The most telling residue of this site is a tyrosine on one of the target's helices, which the binder meets with a loop and its second helix. The target is nitric oxide synthase from a Gammaproteobacteria bacterium, perhaps one domain of it. The binder is a small protein built mainly from two helices joined by a loop. Structures here are computed models, and whether a replacement helps, hurts or leaves binding unchanged is also a computed judgement; nothing is measured, and real binding is unknown.

Target sequence: MKYNTCEEYFMKYNSLSTFVSTLSEQQPMAITVRILVGTTTGNTQYVAEEAHFNLQQAGAQGEILQMDELDAKVFEPAAIYLVCMSTYGYGDVPANAKKLYESLVKDRPNLTGIRYGLVSLGDSSHAQTYCFGGRRFDQILTKLGARRVGEVLEHDASAGLMPEEFAAAWIGPWFALVRAEHAVAA
Starting binder sequence: MPKYTAEEKLKILQDLYAEKEKLRKERRELFEKAGGGNYYYQNPELDKKYFAAMDKYSSAFSDLAQQ

Structure prediction before any mutation:
Amino acid sequence: MKYNTCEEYFMKYNSLSTFVSTLSEQQPMAITVRILVGTTTGNTQYVAEEAHFNLQQAGAQGEILQMDELDAKVFEPAAIYLVCMSTYGYGDVPANAKKLYESLVKDRPNLTGIRYGLVSLGDSSHAQTYCFGGRRFDQILTKLGARRVGEVLEHDASAGLMPEEFAAAWIGPWFALVRAEHAVAA
Amino acid sequence: MPKYTAEEKLKILQDLYAEKEKLRKERRELFEKAGGGNYYYQNPELDKKYFAAMDKYSSAFSDLAQQ
Repeated sequence: MKYNTCEEYFMKYNSLSTFVSTLSEQQPMAITVRILVGTTTGNTQYVAEEAHFNLQQAGAQGEILQMDELDAKVFEPAAIYLVCMSTYGYGDVPANAKKLYESLVKDRPNLTGIRYGLVSLGDSSHAQTYCFGGRRFDQILTKLGARRVGEVLEHDASAGLMPEEFAAAWIGPWFALVRAEHAVAA
Repeated sequence: MPKYTAEEKLKILQDLYAEKEKLRKERRELFEKAGGGNYYYQNPELDKKYFAAMDKYSSAFSDLAQQ
């Protein structure tokens, strides 16, 4: 998937007729997206804030949840989940994600009907553990019956690019996939 | 009765978006000067301004959409 700049996104809304249609268009139903943040150094929080902003512009009802005190009960069928995750140490989930991850492994809830997207931060200079924090979550969620919408966004810290700008370009196309699946199921 | 015309709503949102984008570009410049890595902790006031600009645009969009 090619990344679009924020300026390209803004240009889509810069025509008066397109903008009027967006503002006055009656949305069929607001989709709730819960953005779950697993981070050690805080850089994933910037990704989550940017994603939240872009989801609201696309018409979602969004909220950011830190993983610190969550457990597997956070996953409810009425919401769509966006997991924003970094990697820690030798491929571990971040410290604030451990409670949630371990509850998924231990309690093994049935997540059939749960849908999620994944933004995974990694560093290819540690190739053996690149993005493993996100991959661990992807694997356990899928094993328990959840279904990932779209591809994982993997951001490489060694690439020298701002991760929140990649998320901004990615989130619109991702949410379009979410909306398309929602319309078919309705 | 709506408080603003569609053209007035667009102008308000365009101005707020332009301010948000100005701050994003400033943050991008700091990222590049720092060599990518640890720029996130080098100017927390700019970060706060950027998040506030995003919030201001989102709040204005929500308010204007209800008119």

That tyrosine is target Y46. In the starting model, binder Y40, D47 and F51 all touch it. Around it lie a greasy patch (target L16, F19 and L23), two aromatic rings (F10 and F53), and an acidic corner where E164 and E165 flank M162. Binder helix 1 covers the corner with arginines and the greasy patch with leucines.

## Mutant 1: R28E

R28E swaps a base for an acid on helix 1, and it is predicted to impair binding. In the working design, R28 lies against target M162 and forms a salt bridge with target E165. The model of the mutant is too uncertain to read new contacts from. The likely reason is charge: a glutamate here would face an acid instead of pairing with it. The working design stays as it was.

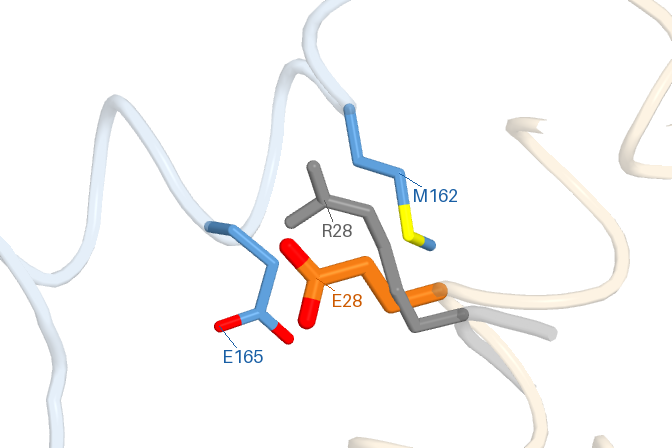
R28E on binder helix 1, with the old side chain in gray, the new one in orange and target M162 and E165 in blue. Dashes in these pictures mark polar contacts in a single prediction; the description keeps to bonds found in a majority of the models.

## Mutant 2: R24V, R27V

This mutant turns two helix 1 arginines, R24 and R27, into valines, and predicted affinity falls steeply. R24 packs against target C6 and pairs with target E165, while R27 pairs with target E164. Valine is uncharged and can replace neither salt bridge, which probably accounts for much of the loss. The modelled pose is again unreliable, and the two replacements cannot be told apart. Neither is kept.

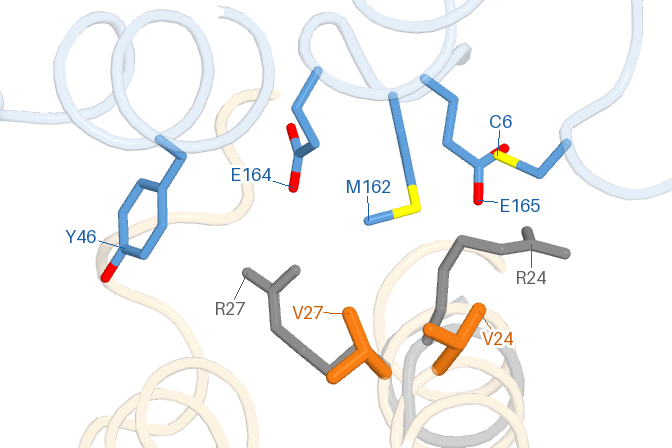
R24V and R27V laid onto the earlier design's pose, near target C6, Y46, M162, E164 and E165.

## Mutant 3: N38A, Y50H

N38A sits in the loop and Y50H on helix 2; together they come out ahead in the prediction. N38 had no steady contact, and A38 only grazes target N43. Y50 had a hydrogen bond to target E50, whereas H50 forms one to target Y46. The whole pose shifts too: R27 now packs on target M162 and E164, while L10 loses L16 and Y40 loses its hydrogen bond to E164. A polar partner for Y46 may help, but the pair is not separated. Both replacements enter the working design.

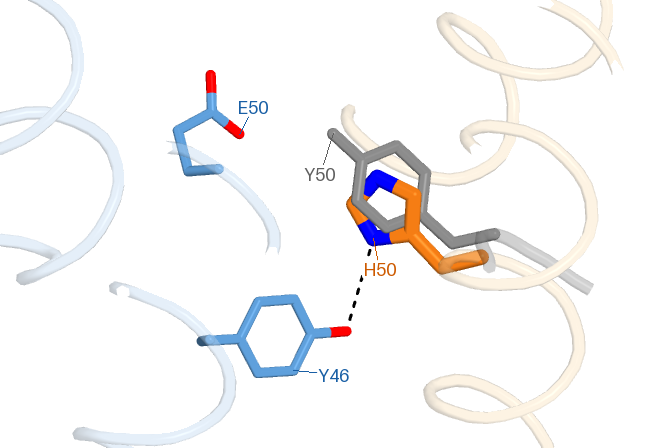
Y50H on binder helix 2, with target Y46 and E50.

## Mutant 4: Q14V, F61M

Q14V on helix 1 is joined by F61M near the end of helix 2, and the mutant comes out behind in the prediction. Q14 packed on target Y9, and V14 has no steady contact. F61 covered target L23 and Q26, but M61 packs on Q56 instead. As the pose shifts, binder E7, K9 and L10 also lose their packing on target L16 or F19. Weaker cover of the greasy patch is a plausible cause, though either replacement could be behind it. The working design is unchanged.

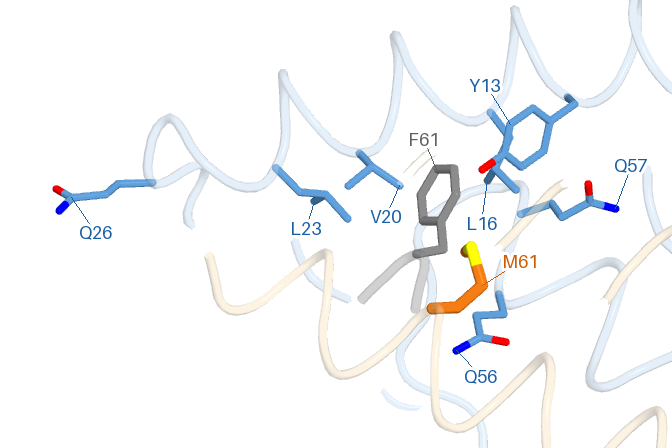
F61M on binder helix 2, with target L23, Q26 and Q56 among the residues drawn.

## Mutant 5: G37N, S62D

G37N in the loop and S62D on helix 2 are made together, and the pair is predicted to improve binding. G37 merely brushed target A157 and G160; the N37 side chain hydrogen-bonds to the backbone of A157 and to S158. S62 had no steady contact, while D62 hydrogen-bonds to target Q56. R27 also gains a hydrogen bond to target N43, though M54 no longer packs on F53. New polar contacts at both sites fit the gain, with no way to apportion it. Both replacements are carried forward.

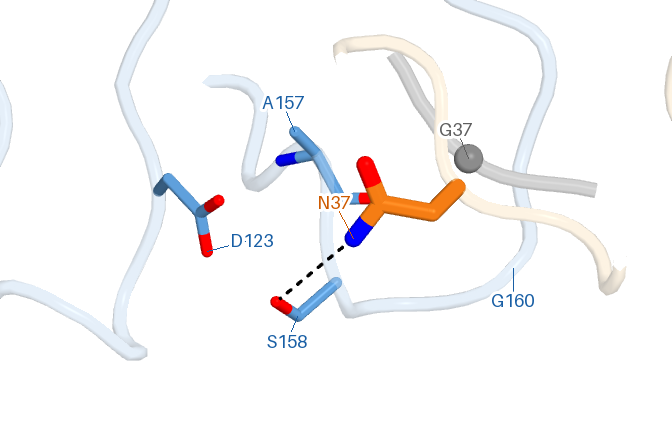
G37N in the binder loop, with target D123, A157, S158 and G160.

## Mutant 6: A38H

Here A38, one of the replacements already carried, becomes histidine, and predicted affinity falls. A38 packs on target A157 and P163, and its backbone hydrogen-bonds to N43 and A157. H38 keeps no steady contact, and neighboring G36 and N37 lose hydrogen bonds to G160 and S158. Histidine is much larger than alanine, so it probably does not fit so close to the target. A38 stays.

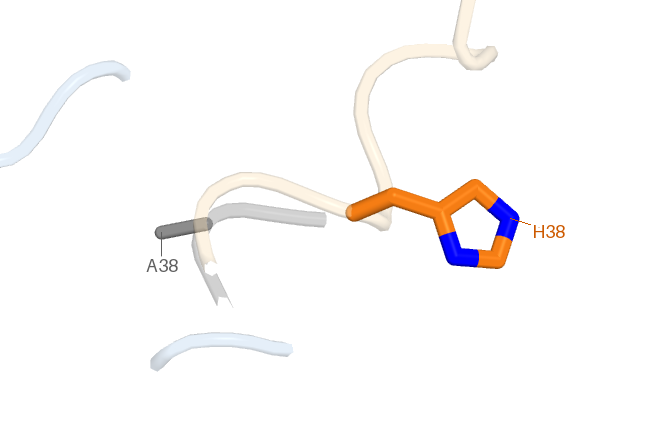
A38H in the binder loop, with the old binder laid onto the new pose and no target residue near enough to draw.

## Mutant 7: E7V, F51V

E7V, early in helix 1, is combined with F51V on helix 2, and binding is predicted to be impaired badly. Binder E7 packs on target L16, which V7 only grazes. F51 packs on target Q45, Y46 and E49, and V51 barely reaches any of them. H50 also loses its hydrogen bond to Y46. Valine is smaller than either residue it replaces, which fits the thinner contacts, but the blame cannot be divided. The working design is retained.

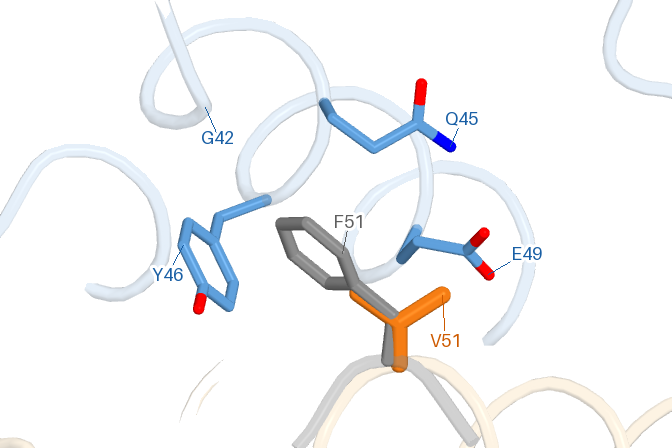
F51V on binder helix 2, with target G42, Q45, Y46 and E49.

## Mutant 8: L46I, M54I

Two helix 2 residues, L46 and M54, become isoleucine, and the mutant falls behind in the prediction. The contacts hardly move: position 46 still only skims target Y46, position 54 still packs on target E49, and S58 even gains a hydrogen bond to H52. Nothing in them explains the loss. Both original residues remain.

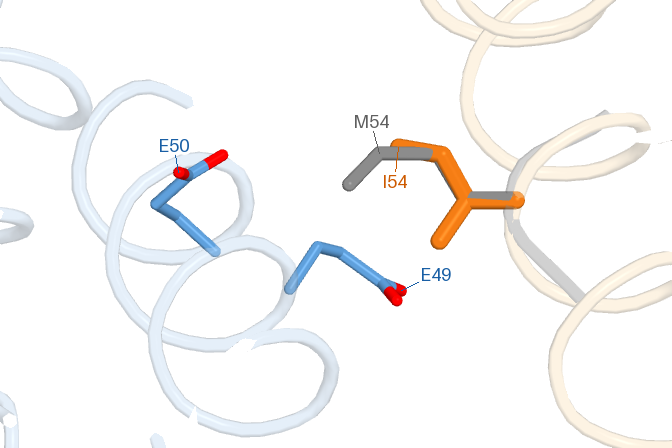
M54I on binder helix 2, with target E49 and E50.

## Mutant 9: Q42Y

Q42Y puts an aromatic ring in the loop, and predicted affinity stays about level. Q42 only grazes target T41, and Y42 has no steady contact at all. N37 loses its hydrogen bond to target S158, while binder E21 no longer sits close to the like-charged target E7. With so little contact at position 42 to begin with, a neutral result is unsurprising. The replacement is not adopted.

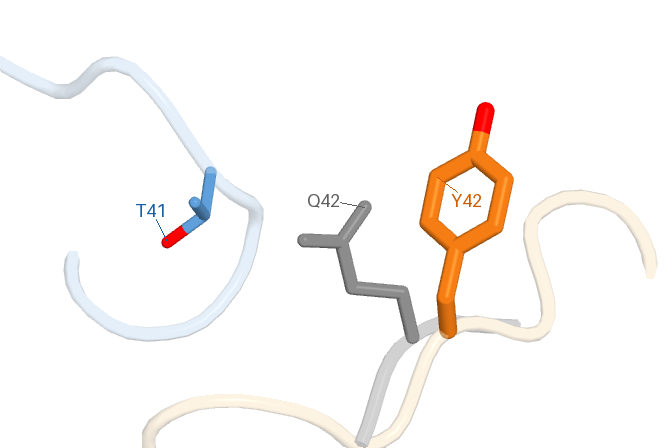
Q42Y in the binder loop, with target T41.

## Mutant 10: L10V, R28Y

L10V and R28Y both fall on helix 1, and the prediction puts this mutant far behind. L10 packs on target F19, but the shorter V10 has no steady contact. Y28 still packs on target M162, yet it cannot form the salt bridge R28 makes with E165. The pose shifts as well, and R27 loses its packing on M162. A lost charge pair and a lost greasy contact both fit the drop, in unknown shares. The working design stands.

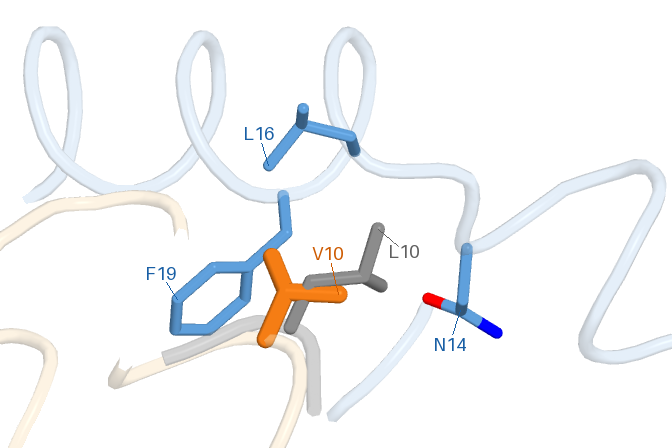
L10V on binder helix 1, with target N14, L16 and F19.

## Mutant 11: L10T, R24L

L10T is paired with R24L, again on helix 1, and the two together are predicted to impair binding. T10 loses the packing on target F19, and binder E7 and K9 lose their contacts with the greasy patch too. R24 at this stage only skims target C6, M162 and E165; L24 skims M162 and E164. Threonine is smaller and more polar than leucine, a poor match for F19, while leucine brings no charge to the acidic corner. Neither replacement is kept.

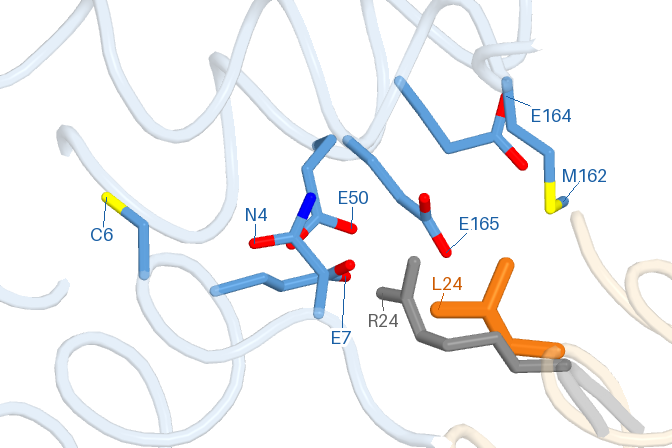
R24L on binder helix 1, with target C6, M162, E164 and E165 among the residues drawn.

## Mutant 12: Q14G, Y17W

Q14G removes a side chain from helix 1 while Y17W enlarges one, and the mutant comes out behind in the prediction. Q14 packs on target F10, which G14 barely reaches. W17 keeps Y17's packing on F10 and F53 and adds Y9. Binder E7, however, loses L16. The missing side chain at 14 may cost something, but the contacts do not show why the larger ring fails to compensate. Q14 and Y17 remain.

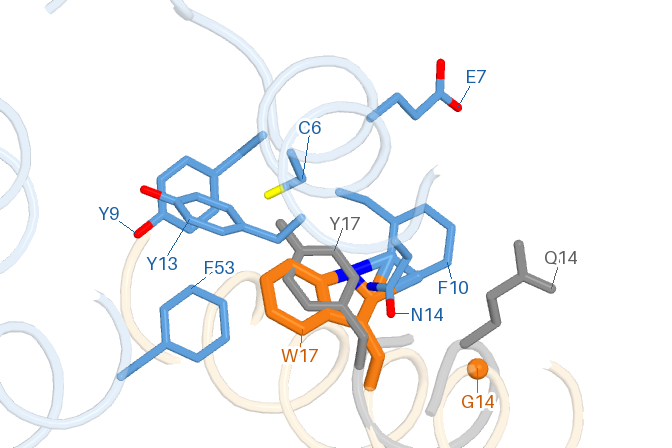
Q14G and Y17W on binder helix 1, with target Y9, F10 and F53 among the residues drawn.

## Mutant 13: D62Q

D62Q neutralizes the acid introduced earlier on helix 2, and predicted affinity is essentially unchanged. D62 hydrogen-bonds to target Q56, while Q62 only grazes it. Elsewhere L10 gains packing on target F10, Y17 on Y9 and A65 on L23, and N37 loses its hydrogen bond to S158. These gains may offset the losses. D62 is kept.

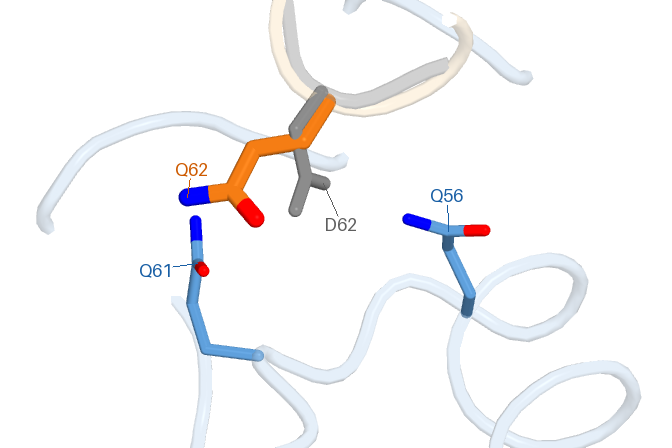
D62Q on binder helix 2, with target Q56 and Q61.

## Mutant 14: Q14D, Y39F

Q14D on helix 1 comes with Y39F in the loop, and the prediction shows no real change. Q14 packs on target F10; D14 trades that for a salt bridge with target K12. Position 39 grazes target N43, D123 and A157 with either residue, so losing the tyrosine's hydroxyl seems to matter little. Y17 gives up F10 but gains K12 and S15. The working design carries on unaltered.

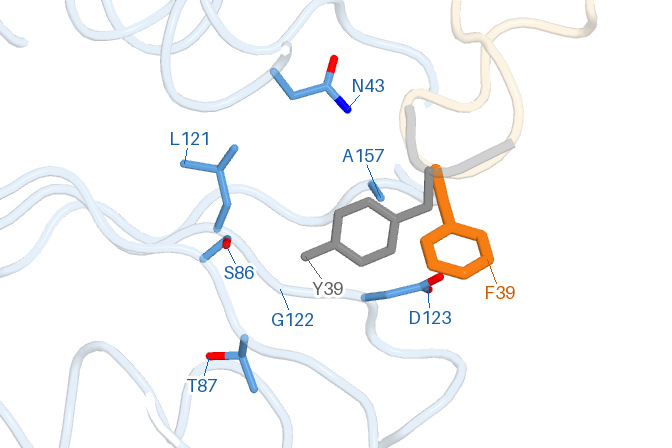
Y39F in the binder loop, with target N43, D123 and A157 among the residues drawn.

## Mutant 15: L10F, R27K

L10F enlarges a greasy side chain and R27K exchanges one base for another, both on helix 1; predicted affinity drops heavily. L10 packs on target F19. R27 packs on Y46 and M162, hydrogen-bonds to N43 and pairs with E164. The new pose is too uncertain to show what replaces these contacts. Since lysine keeps the positive charge, charge loss is not the explanation; the bulk of F10 may be part of it. Both replacements are dropped.

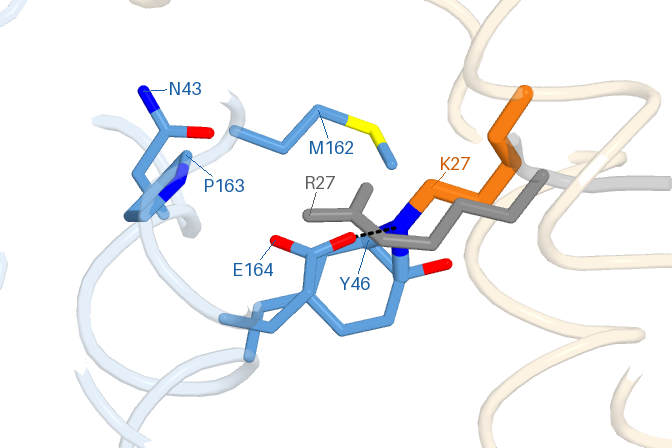
R27K on binder helix 1, with target N43, Y46, M162, P163 and E164.

## Mutant 16: L10A, L13A

L10A and L13A trim two leucines on helix 1, and the mutant is predicted to bind less well. Both leucines pack on target F19, and neither alanine has a steady contact. Binder E7 and K9 lose L16 and F19 as well. Alanine is probably too small to cover this patch. The leucines stay.

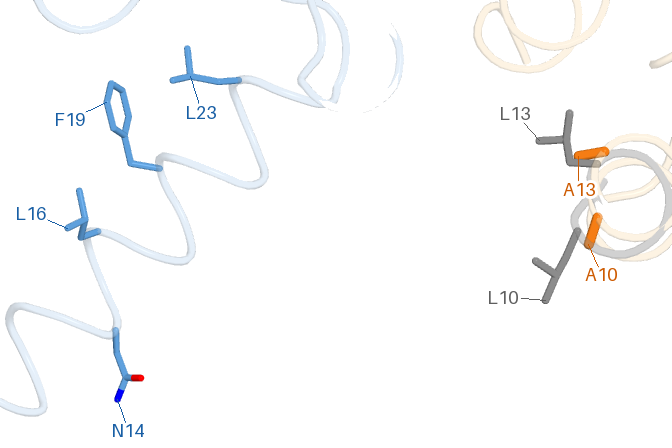
L10A and L13A on binder helix 1, with target N14, L16, F19 and L23.

## Mutant 17: E7V, D47F

E7V returns, this time with D47F at the start of helix 2, and the prediction places the mutant far behind. V7 still packs on target L16. D47 packs on and hydrogen-bonds to target Y46; F47 packs on G42, Q45 and Y46 but cannot make that hydrogen bond, and H50 loses its own to Y46. Lost polar contacts around Y46 are a reasonable suspect, though E7V may contribute. The working design is left alone.

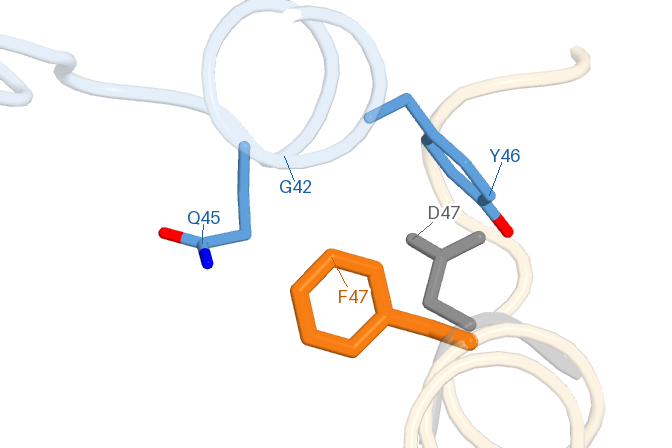
D47F on binder helix 2, with target G42, Q45 and Y46.

## Mutant 18: N43A

N43A replaces a polar loop residue with a small one, and it is predicted to improve binding. Neither N43 nor A43 has a steady contact with the target. M54 gains packing on target Y46, while N37 loses its hydrogen bond to S158. The replacement is alone, so the gain belongs to it, but the contacts do not account for it clearly. It joins the working design.

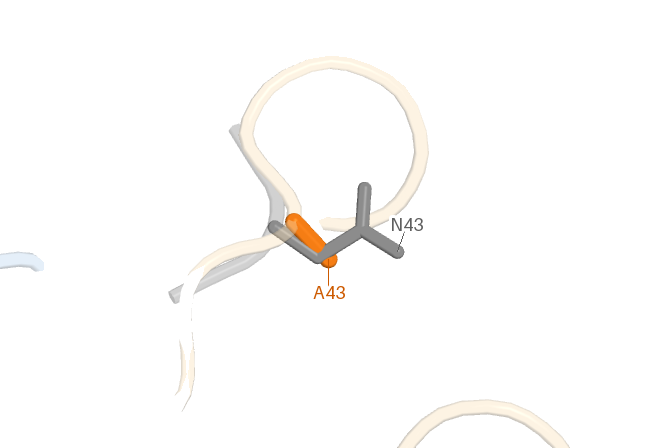
N43A in the binder loop, with no target residue near enough to draw.

## Where the design ends up

This last mutant is the best design overall, and it is predicted to bind far better than the start. It carries N38A, Y50H, G37N, S62D and N43A.

Final binder sequence: MPKYTAEEKLKILQDLYAEKEKLRKERRELFEKAGGNAYYYQAPELDKKHFAAMDKYSSAFDDLAQQ

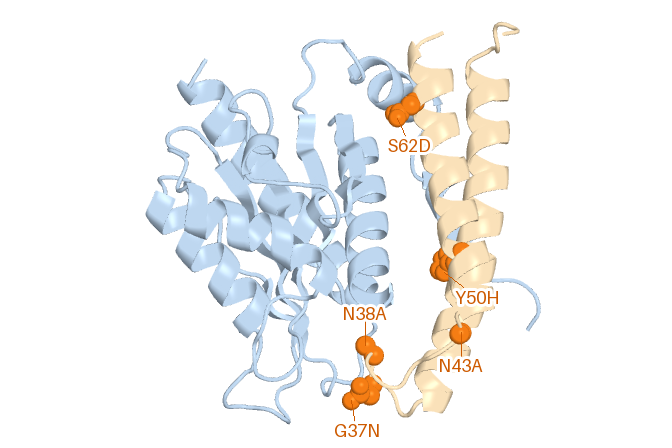
The whole final complex, with the target in pale blue, the binder in pale orange and the side chains that differ from the start as orange spheres.

## What this target wants from a binder

The predictions favor positive charge on helix 1 facing target E164 and E165. The evidence is cleanest at position 28, where an acid alone is unfavorable. R24 and R27 look valuable too, but each was changed only alongside another residue, so whether lysine could serve at 27 remains open.

They also favor leucine at positions 10 and 13, against target F19. Valine, threonine, alanine and phenylalanine at 10 all came out behind, though always in company. F61 appears to suit the nearby L23, and Y17 the rings of F10 and F53, with the same caution.

Around target Y46, the favored mix is polar and aromatic: D47 and H50 for hydrogen bonds, F51 for packing. The losses at 47 and 51 both came with E7V, so keeping binder E7 is prudent too.

In the loop, small residues are favored at 38 and 43, and histidine at 38 is best avoided. N37 offers polar contacts, but its gain arrived together with D62, where glutamine does about as well. Position 42 tolerates change.

What to avoid, then, is acid facing the acidic corner, trimmed side chains over the greasy patch, and bulk where the loop runs close to the target.